How does a binder grip a surface that is both acidic and greasy? The site considered here, on a HigA-family addiction module antidote protein from Pseudomonas, is mostly helical and mixes glutamates with phenylalanines, leucines and valines. Covering hydrophobic side chains is generally favorable, but stripping water from a nearby carboxylate is costly unless it gets a polar partner in return.

The target sequence: MKTNGMRPVHPGEVLHEEFLLELGITPTTLARALKVSVPTVNDIIRERRDVSADMAIRLARYFGTSADFWMNLQSACALATAYAANGEQIVHEVEPLAGRG

The starting binder, a 125-residue nanobody: EVQLVESGGGVVQPGGSLRLSCAASGFRVQFIAMYWYRQAAGIERELIAYIDQDGNTNYVDSVKGRFTISRDNSENTMYLQMNSLRAEDTGLYYCARLRFGYRPTETDPDAMSHWGQGTLVTVSS

Structure prediction before any mutation:
């Protein structure tokens, strides 16, 4: 990623828009297939819950992706969110080791 | 609706270069494995290269070092840069998208859910 000028895509958006809508699979059907609760799937789709490593493995198995695919999406989203919320504060309060001149 | 449209084919001399494009609609190219195949007259489609959801690329030996697969997520387009073209590279080039539930290493044409119409590449003097 050369810059963070655009919001990274949340894995819930990818799951919903790139997988479920095309396949015609409802959140209820997916939850049943993945052996997880419907609220877990719905919360991920609504971007209110992170994709856990357990969920990444389940999604990878079901859809044919790697588990890293889902974890990398989650990680990029989390980092972008943290930079937006706290980035300036962190740069101000944390001095680089090499910067003590 | 998922659609794939190839372009960039044409007539080129041996040793020349072409860049093929595969414009996608109805899905985002970075989220599913995508493939280039070619078909010479009277021959089955053969795999050329693919790029998976993690950005890993793979090439068949006959094109390795000469062809480069890439994608541009902002243009929703996959590319095949073909250098040092040879007469045996002549054929109809197709882009394809992997069927859900298949792993990217499953390169049988039956594992593909969608195909483009093809773009013709002719390498002749």

Numbering runs sequentially along each chain and follows no antibody scheme. Every structure and effect described here comes from a computational prediction, not a measurement. Each variant is built on the baseline, meaning the best design so far, and compared with it.

## Aromatic residues in CDR3

Is F100H+Y102M+H114N neutral as far as binding goes? No, it's predicted to be beneficial, and all three mutations enter the baseline.

The binder's Phe100 lies against target Phe19, Glu22 and Leu23. Histidine keeps the Phe19 and Leu23 contacts and adds a hydrogen bond to the target backbone at Glu18. Binder position 102 only grazes the surface before and after, while 114 loses a faint contact with target Glu22. Elsewhere, binder Arg28 gains a salt bridge to target Glu17. No single mutation can take the credit.

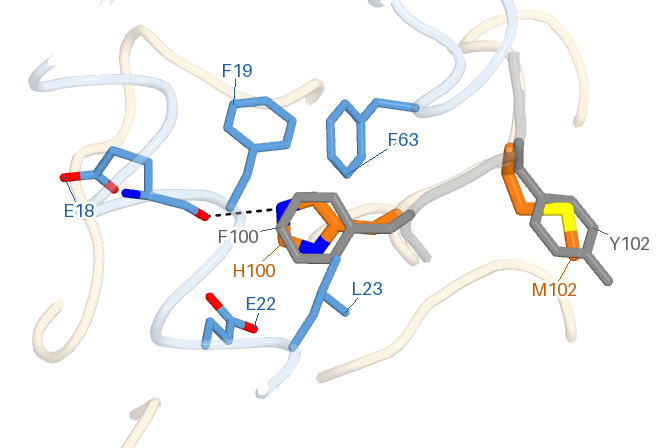
F100H and Y102M with target Glu18, Phe19, Glu22, Leu23 and Phe63, showing old side chains in gray, new ones in orange and target residues in blue. In every panel, a dashed line is a polar contact in that particular model; the text goes by what most predictions agree on, which may be fewer bonds.

## Positions 100, 112 and 114

How would H100P+M112Y+N114H change the interaction with the target? By prediction, it likely wouldn't, and the baseline stays.

The binder's Pro100 gives up histidine's hydrogen bond but rests on target Phe19, Glu22 and Leu23. Neither methionine nor tyrosine at 112 makes lasting contact, and binder His114 only brushes target Glu22.

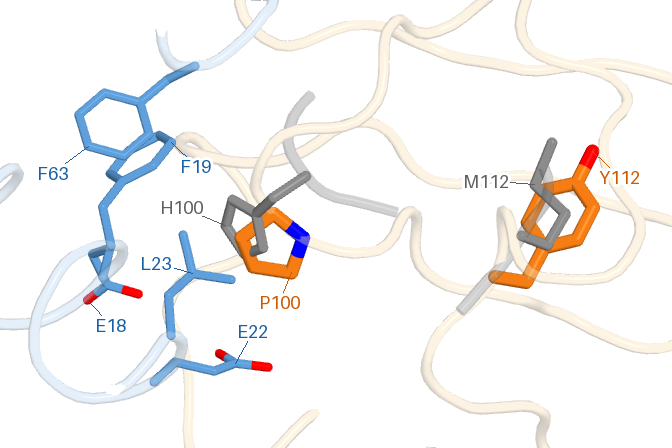
H100P and M112Y with target Glu18, Phe19, Glu22, Leu23 and Phe63.

## A mutation in each loop

In which direction does R28K+Q53W+G101Q shift affinity? Downward; predicted affinity drops steeply.

In the baseline, binder Arg28 forms salt bridges with target Glu13, Glu17 and Glu18, binder Gln53 leans on target Phe69, and binder Gly101 shares a backbone hydrogen bond with target Phe63. The variant cannot be placed reliably on the target. Lysine's smaller charged group, tryptophan's bulk or the loss of glycine's flexibility could each be responsible.

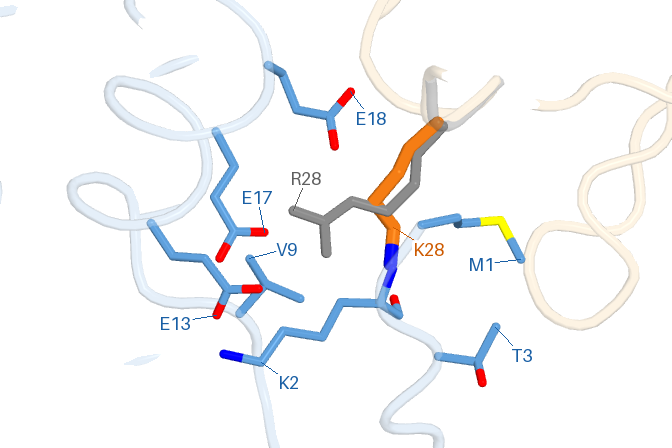
R28K laid onto the baseline pose, with target residues including Glu13, Glu17 and Glu18.

## Aspartate at 53

Is Q53D a neutral change for binding? No, it's predicted to be highly detrimental.

The binder's Gln53 lies against target Phe69, and with aspartate no convincing complex emerges. A shorter side chain may fit the ring poorly, and a negative charge is probably unwelcome on this acidic surface.

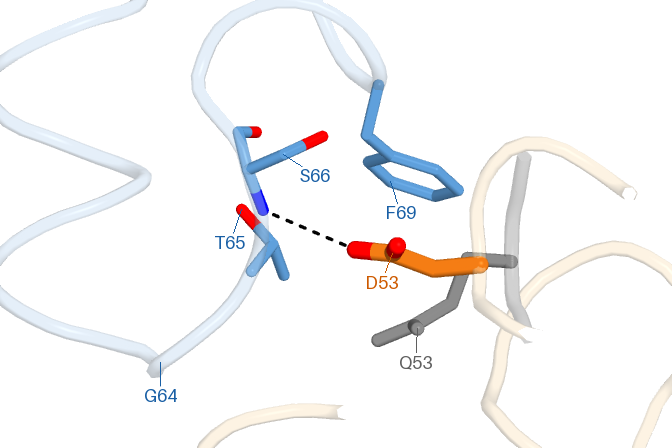
Q53D with target Gly64, Thr65, Ser66 and Phe69.

## Proline on its own

How would H100P alone change the interaction? It would be expected to weaken it greatly.

Proline cannot supply the hydrogen bond from binder His100 to target Glu18, and the binder's placement becomes uncertain. Yet the same proline is tolerated alongside M112Y+N114H, so the missing bond is not a sufficient reason. The contacts don't explain this dependence on context.

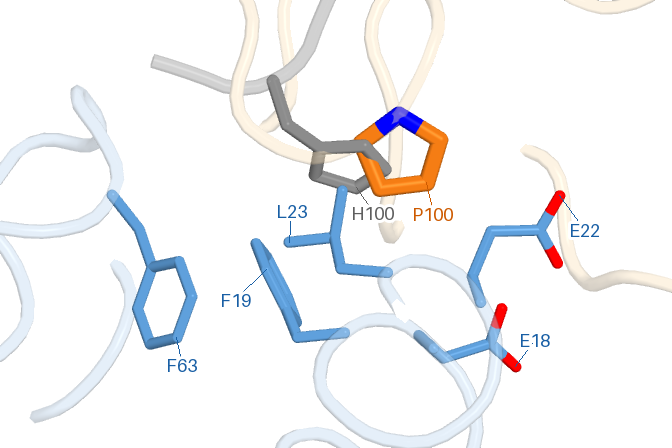
H100P with target Glu18, Phe19, Glu22, Leu23 and Phe63.

## Charges in CDR2 and CDR3

Which way does D54V+H100R+R103Y move affinity? Downward, and by a lot in the prediction.

The binder's Asp54 hydrogen bonds to target Ser66, which valine's side chain cannot do. Arginine at 100 brings a long, charged group to where histidine meets target Phe19 and Leu23, while binder Arg103 has only glancing contacts to lose. The first two mutations seem the likelier causes, but there is no dependable bound structure to inspect.

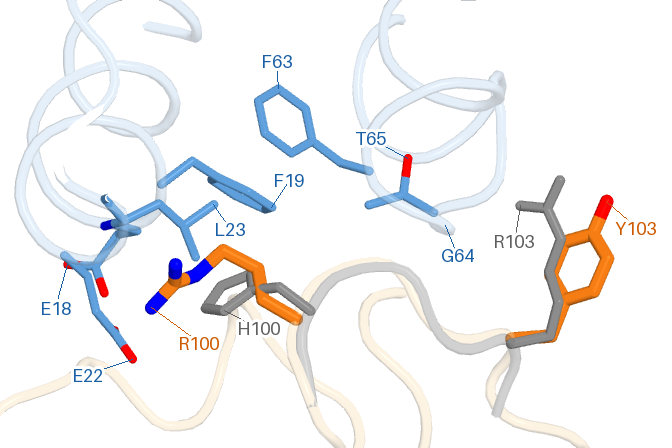
H100R and R103Y laid onto the baseline pose, with target residues including Phe19, Leu23, Phe63 and Gly64.

## Tyrosine at 28

Is R28Y neutral for binding? No, it's computed to be very harmful.

The binder's Arg28 pairs with the target's cluster of Glu13, Glu17 and Glu18. Tyrosine can donate a hydrogen bond but has no positive charge to offset those carboxylates, which plausibly explains why the variant finds no well-defined position on the target.

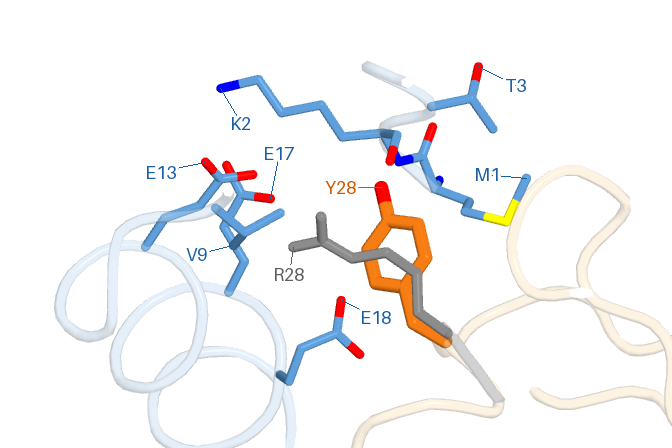
R28Y laid onto the baseline pose, with target residues including Glu13, Glu17 and Glu18.

## Positions 102, 103 and 114

What would M102G+R103I+N114H do to the interaction? It would weaken it, according to the prediction.

All the contacts involved are faint. Binder Gly102 skims target Phe63 and Gly64, binder Ile103 keeps arginine's light touch on target Gly64 but loses Arg61, and binder His114 just reaches target Glu22. These differences don't account for the loss, though glycine might loosen the loop.

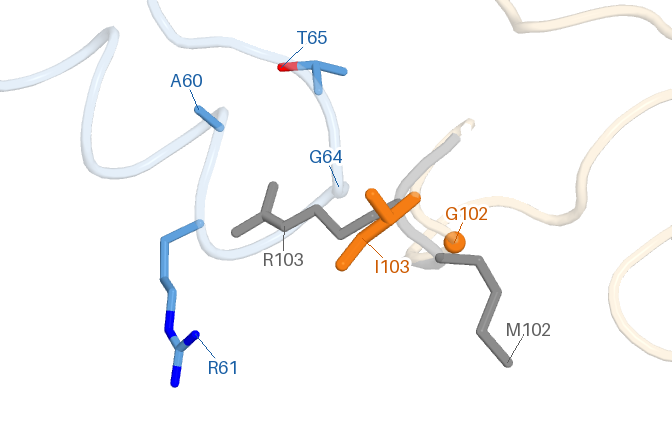
R103I and M102G with target Ala60, Arg61, Gly64 and Thr65.

## From acid to amide

In which direction does D54N shift affinity? Downward; modelled affinity drops.

The binder's Asn54 keeps the hydrogen bond to target Ser66 but loses aspartate's contact with Phe69, and binder Phe31 picks up target Leu73. Removing a negative charge might look attractive against an acidic target, but locally a carboxylate may be the better acceptor for serine's hydrogen bond.

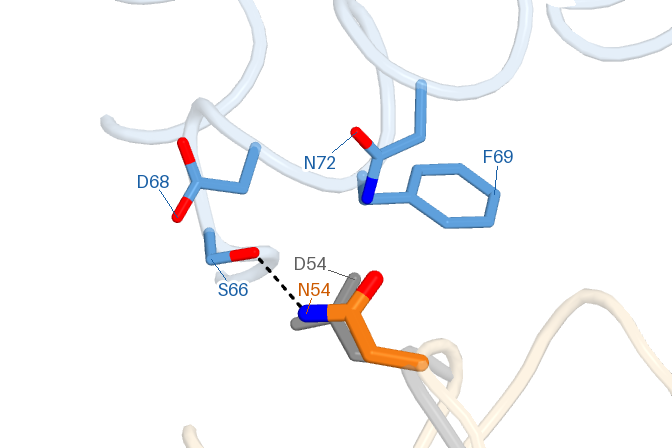
D54N with target Ser66, Asp68, Phe69 and Asn72.

## Serine at 102

Is M102S neutral as far as binding goes? Yes, it's predicted to be neutral, so methionine stays.

The binder's Met102 only grazes target Gly64, and serine similarly grazes Phe63 and Gly64. That a small polar residue can stand in for a long hydrophobic one suggests this side chain contributes little directly.

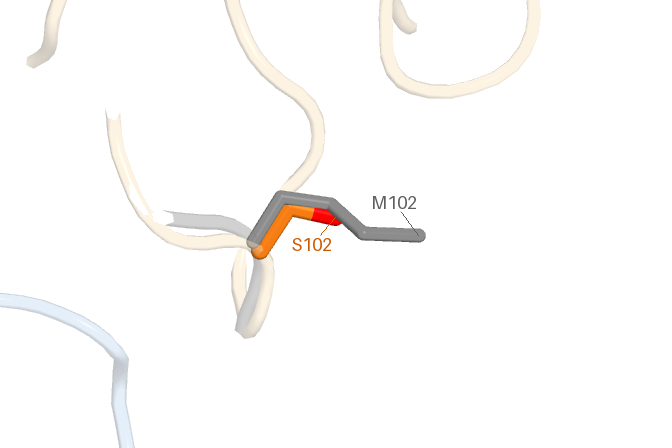
M102S, with no target residue near enough to be drawn.

## Mutations in CDR1 and CDR2

How would F27S+F31S+D54R change the interaction? It would be expected to weaken it severely.

The binder's Phe31 covers target Val9, Val14, Glu18 and Phe69, a largely hydrophobic patch that serine is too small to fill. Binder Phe27 scarcely reaches the target, though it could support its own loop, and D54R reverses the charge beside target Ser66. The variant has no trustworthy bound arrangement, and the three effects cannot be separated.

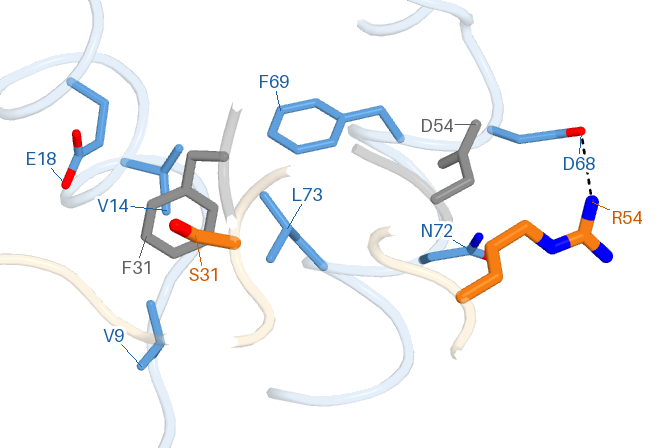
F31S and D54R with target residues including Val9, Val14, Glu18 and Phe69.

## Isoleucine at 100

Which way does H100I move affinity? Upward; predicted affinity rises, and the mutation joins the baseline.

Isoleucine gives up the hydrogen bond to the backbone of target Glu18 and sits against Phe19, Glu22 and Leu23. A branched hydrocarbon probably suits this greasy spot better than histidine does. Phenylalanine and proline can reach the same residues, so shape and backbone preference presumably matter too.

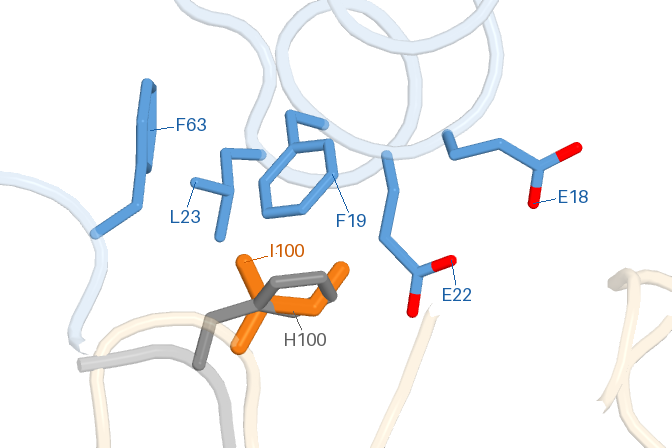
H100I with target Glu18, Phe19, Glu22, Leu23 and Phe63.

## Leucine at 54

Is D54L a neutral change for binding? No, it's predicted to be detrimental.

Leucine settles against target Asp68 and Phe69 but forfeits the hydrogen bond to Ser66. The added packing apparently fails to repay that loss, perhaps because it also puts hydrocarbon beside a carboxylate.

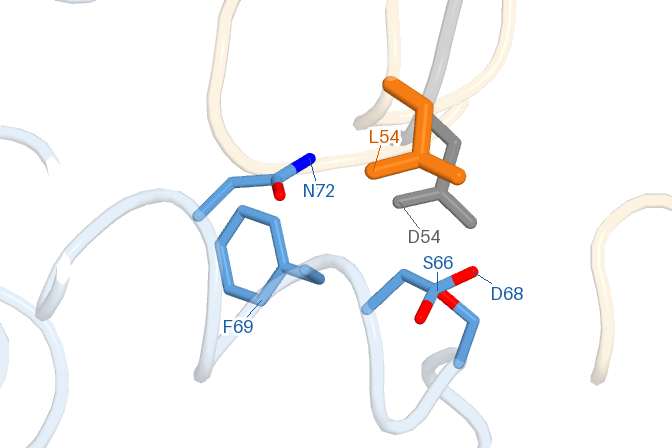
D54L with target Ser66, Asp68, Phe69 and Asn72.

## Two rings and an acid

What would R28Y+Q53D+D54F do to the interaction? It would weaken it sharply in the prediction.

The variant removes binder Arg28's salt bridges, replaces the glutamine lying on target Phe69 and drops the side chain that bonds to target Ser66. No credible complex results. R28Y and Q53D each fare very badly alone on the previous baseline, so this says little about phenylalanine at 54.

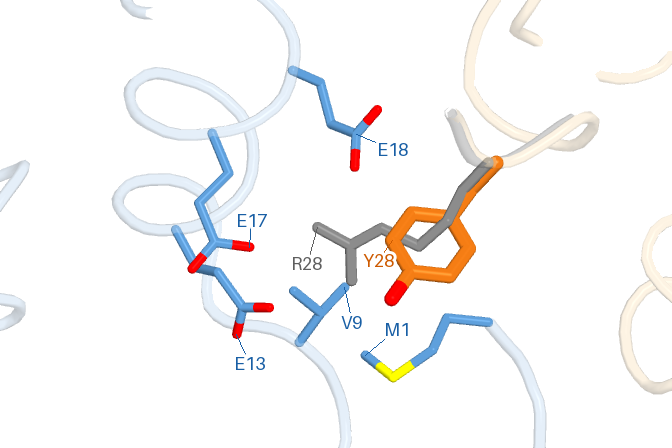
R28Y laid onto the baseline pose, with target Met1, Val9, Glu13, Glu17 and Glu18.

## Positions 30, 54 and 102

In which direction does Q30Y+D54N+M102H shift affinity? Downward; computed affinity falls a long way.

In the baseline, binder Gln30 brushes target Phe69, binder Met102 brushes target Phe63 and Gly64, and binder Asp54 bonds to target Ser66. The variant's placement is too uncertain to read new contacts from. D54N alone costs less on the previous baseline, which suggests that the other mutations add to the damage, though their faint contacts don't show how.

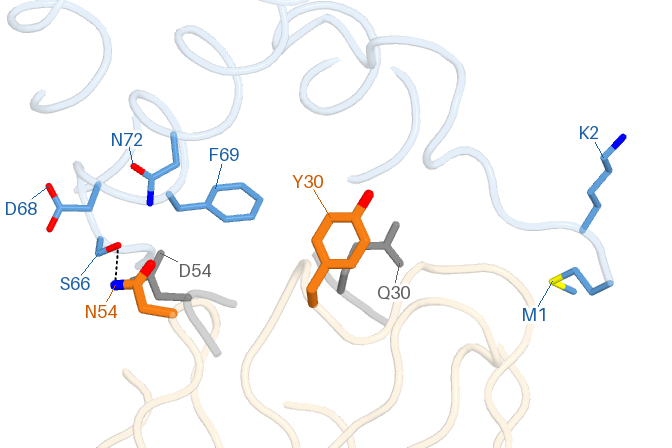
D54N and Q30Y with target residues including Ser66, Asp68, Phe69 and Asn72.

## Asparagine at 53

Is Q53N neutral for binding? No, it's predicted to be strongly detrimental.

Asparagine is just one methylene shorter than glutamine and still meets target Phe69, while binder Phe31 gains contact with target Leu73. These contacts don't explain so large a drop. Since aspartate and asparagine both fare badly here, reach may matter regardless of charge.

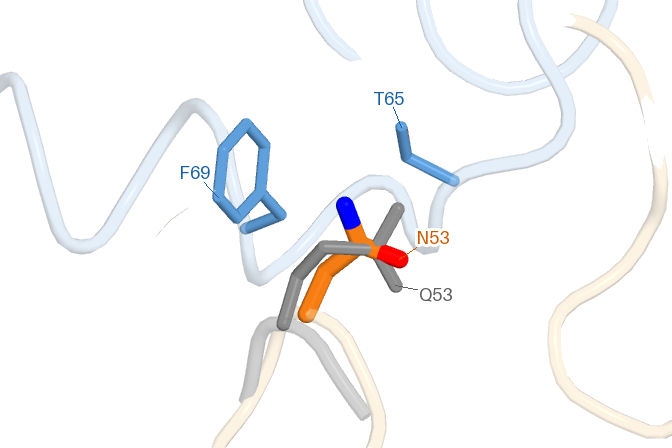
Q53N with target Thr65 and Phe69.

## Histidine at 114

How would N114H alone change the interaction? It likely wouldn't, going by the prediction, and asparagine is kept.

The binder's Asn114 makes no persistent contact, and histidine only skims target Glu22. The position seems too peripheral for this swap to matter.

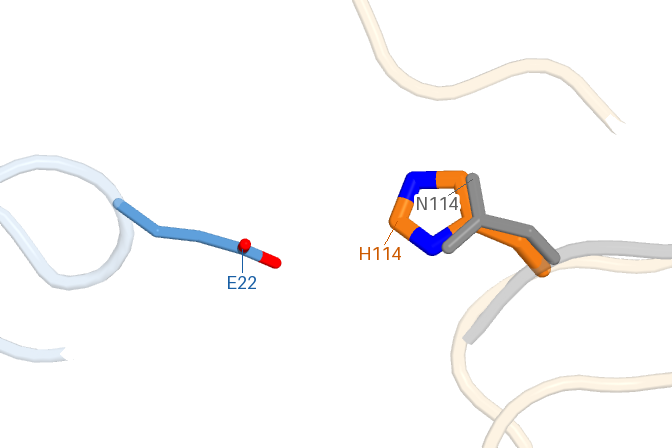
N114H with target Glu22.

## Histidine at 32

Which way does I32H move affinity? Upward; predicted affinity rises greatly, and the mutation is carried forward.

The binder's Ile32 has no lasting contact with the target, whereas histidine both lies against target Glu18 and hydrogen bonds to it. That glutamate is already flanked by binder Arg28 and Phe31, so another polar partner plausibly offsets the cost of covering it. Binder Gln53 also gains contact with target Thr65, and binder Ile100 with target Phe63, suggesting a closer fit across the site.

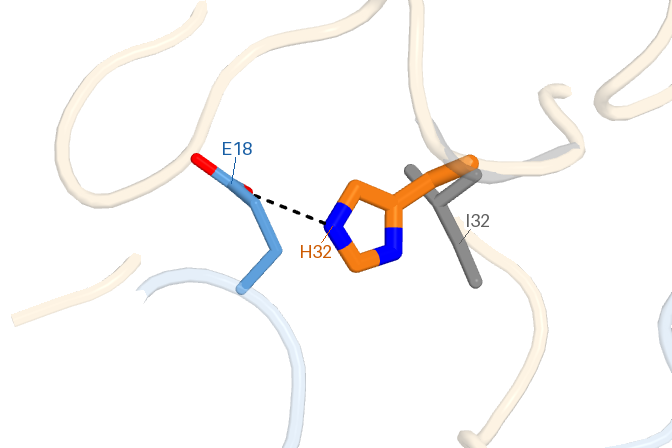
I32H with target Glu18.

## What this target wants

The best design of the series carries I32H+F100I+Y102M+H114N. It is predicted to bind far better than the start, with a confidently modelled interface.

Its sequence: EVQLVESGGGVVQPGGSLRLSCAASGFRVQFHAMYWYRQAAGIERELIAYIDQDGNTNYVDSVKGRFTISRDNSENTMYLQMNSLRAEDTGLYYCARLRIGMRPTETDPDAMSNWGQGTLVTVSS

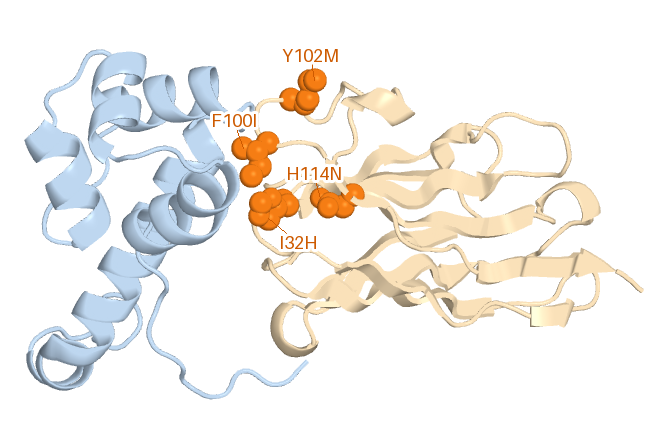
The whole final complex, with the target in pale blue, the binder in pale orange and side chains that differ from the start as orange spheres.

The predictions favor a binder that gives the target's glutamates polar partners: arginine at 28 for Glu13, Glu17 and Glu18, and histidine at 32 for Glu18. Binder Arg97 also pairs with target Glu22, although no variant tests it.

For the target's hydrophobic patches, they favor isoleucine at 100, against Phe19, Leu23 and Phe63. The best design also keeps phenylalanine at 31, over target Val9, Val14, Phe69 and Leu73, and glycine at 101, bonded to the backbone of target Phe63, though neither is mutated alone. In CDR2, the preference is for glutamine at 53, reaching target Thr65 and Phe69, and aspartate at 54, hydrogen bonding to target Ser66 and the backbone of Phe69.

Binder positions 102 and 114 tolerate the single swaps tried. The changes to avoid, by these predictions, are removing the positive charge at 28, shortening the side chain at 53, trading the carboxylate at 54 for an amide or a hydrocarbon, and introducing proline at 100 on its own.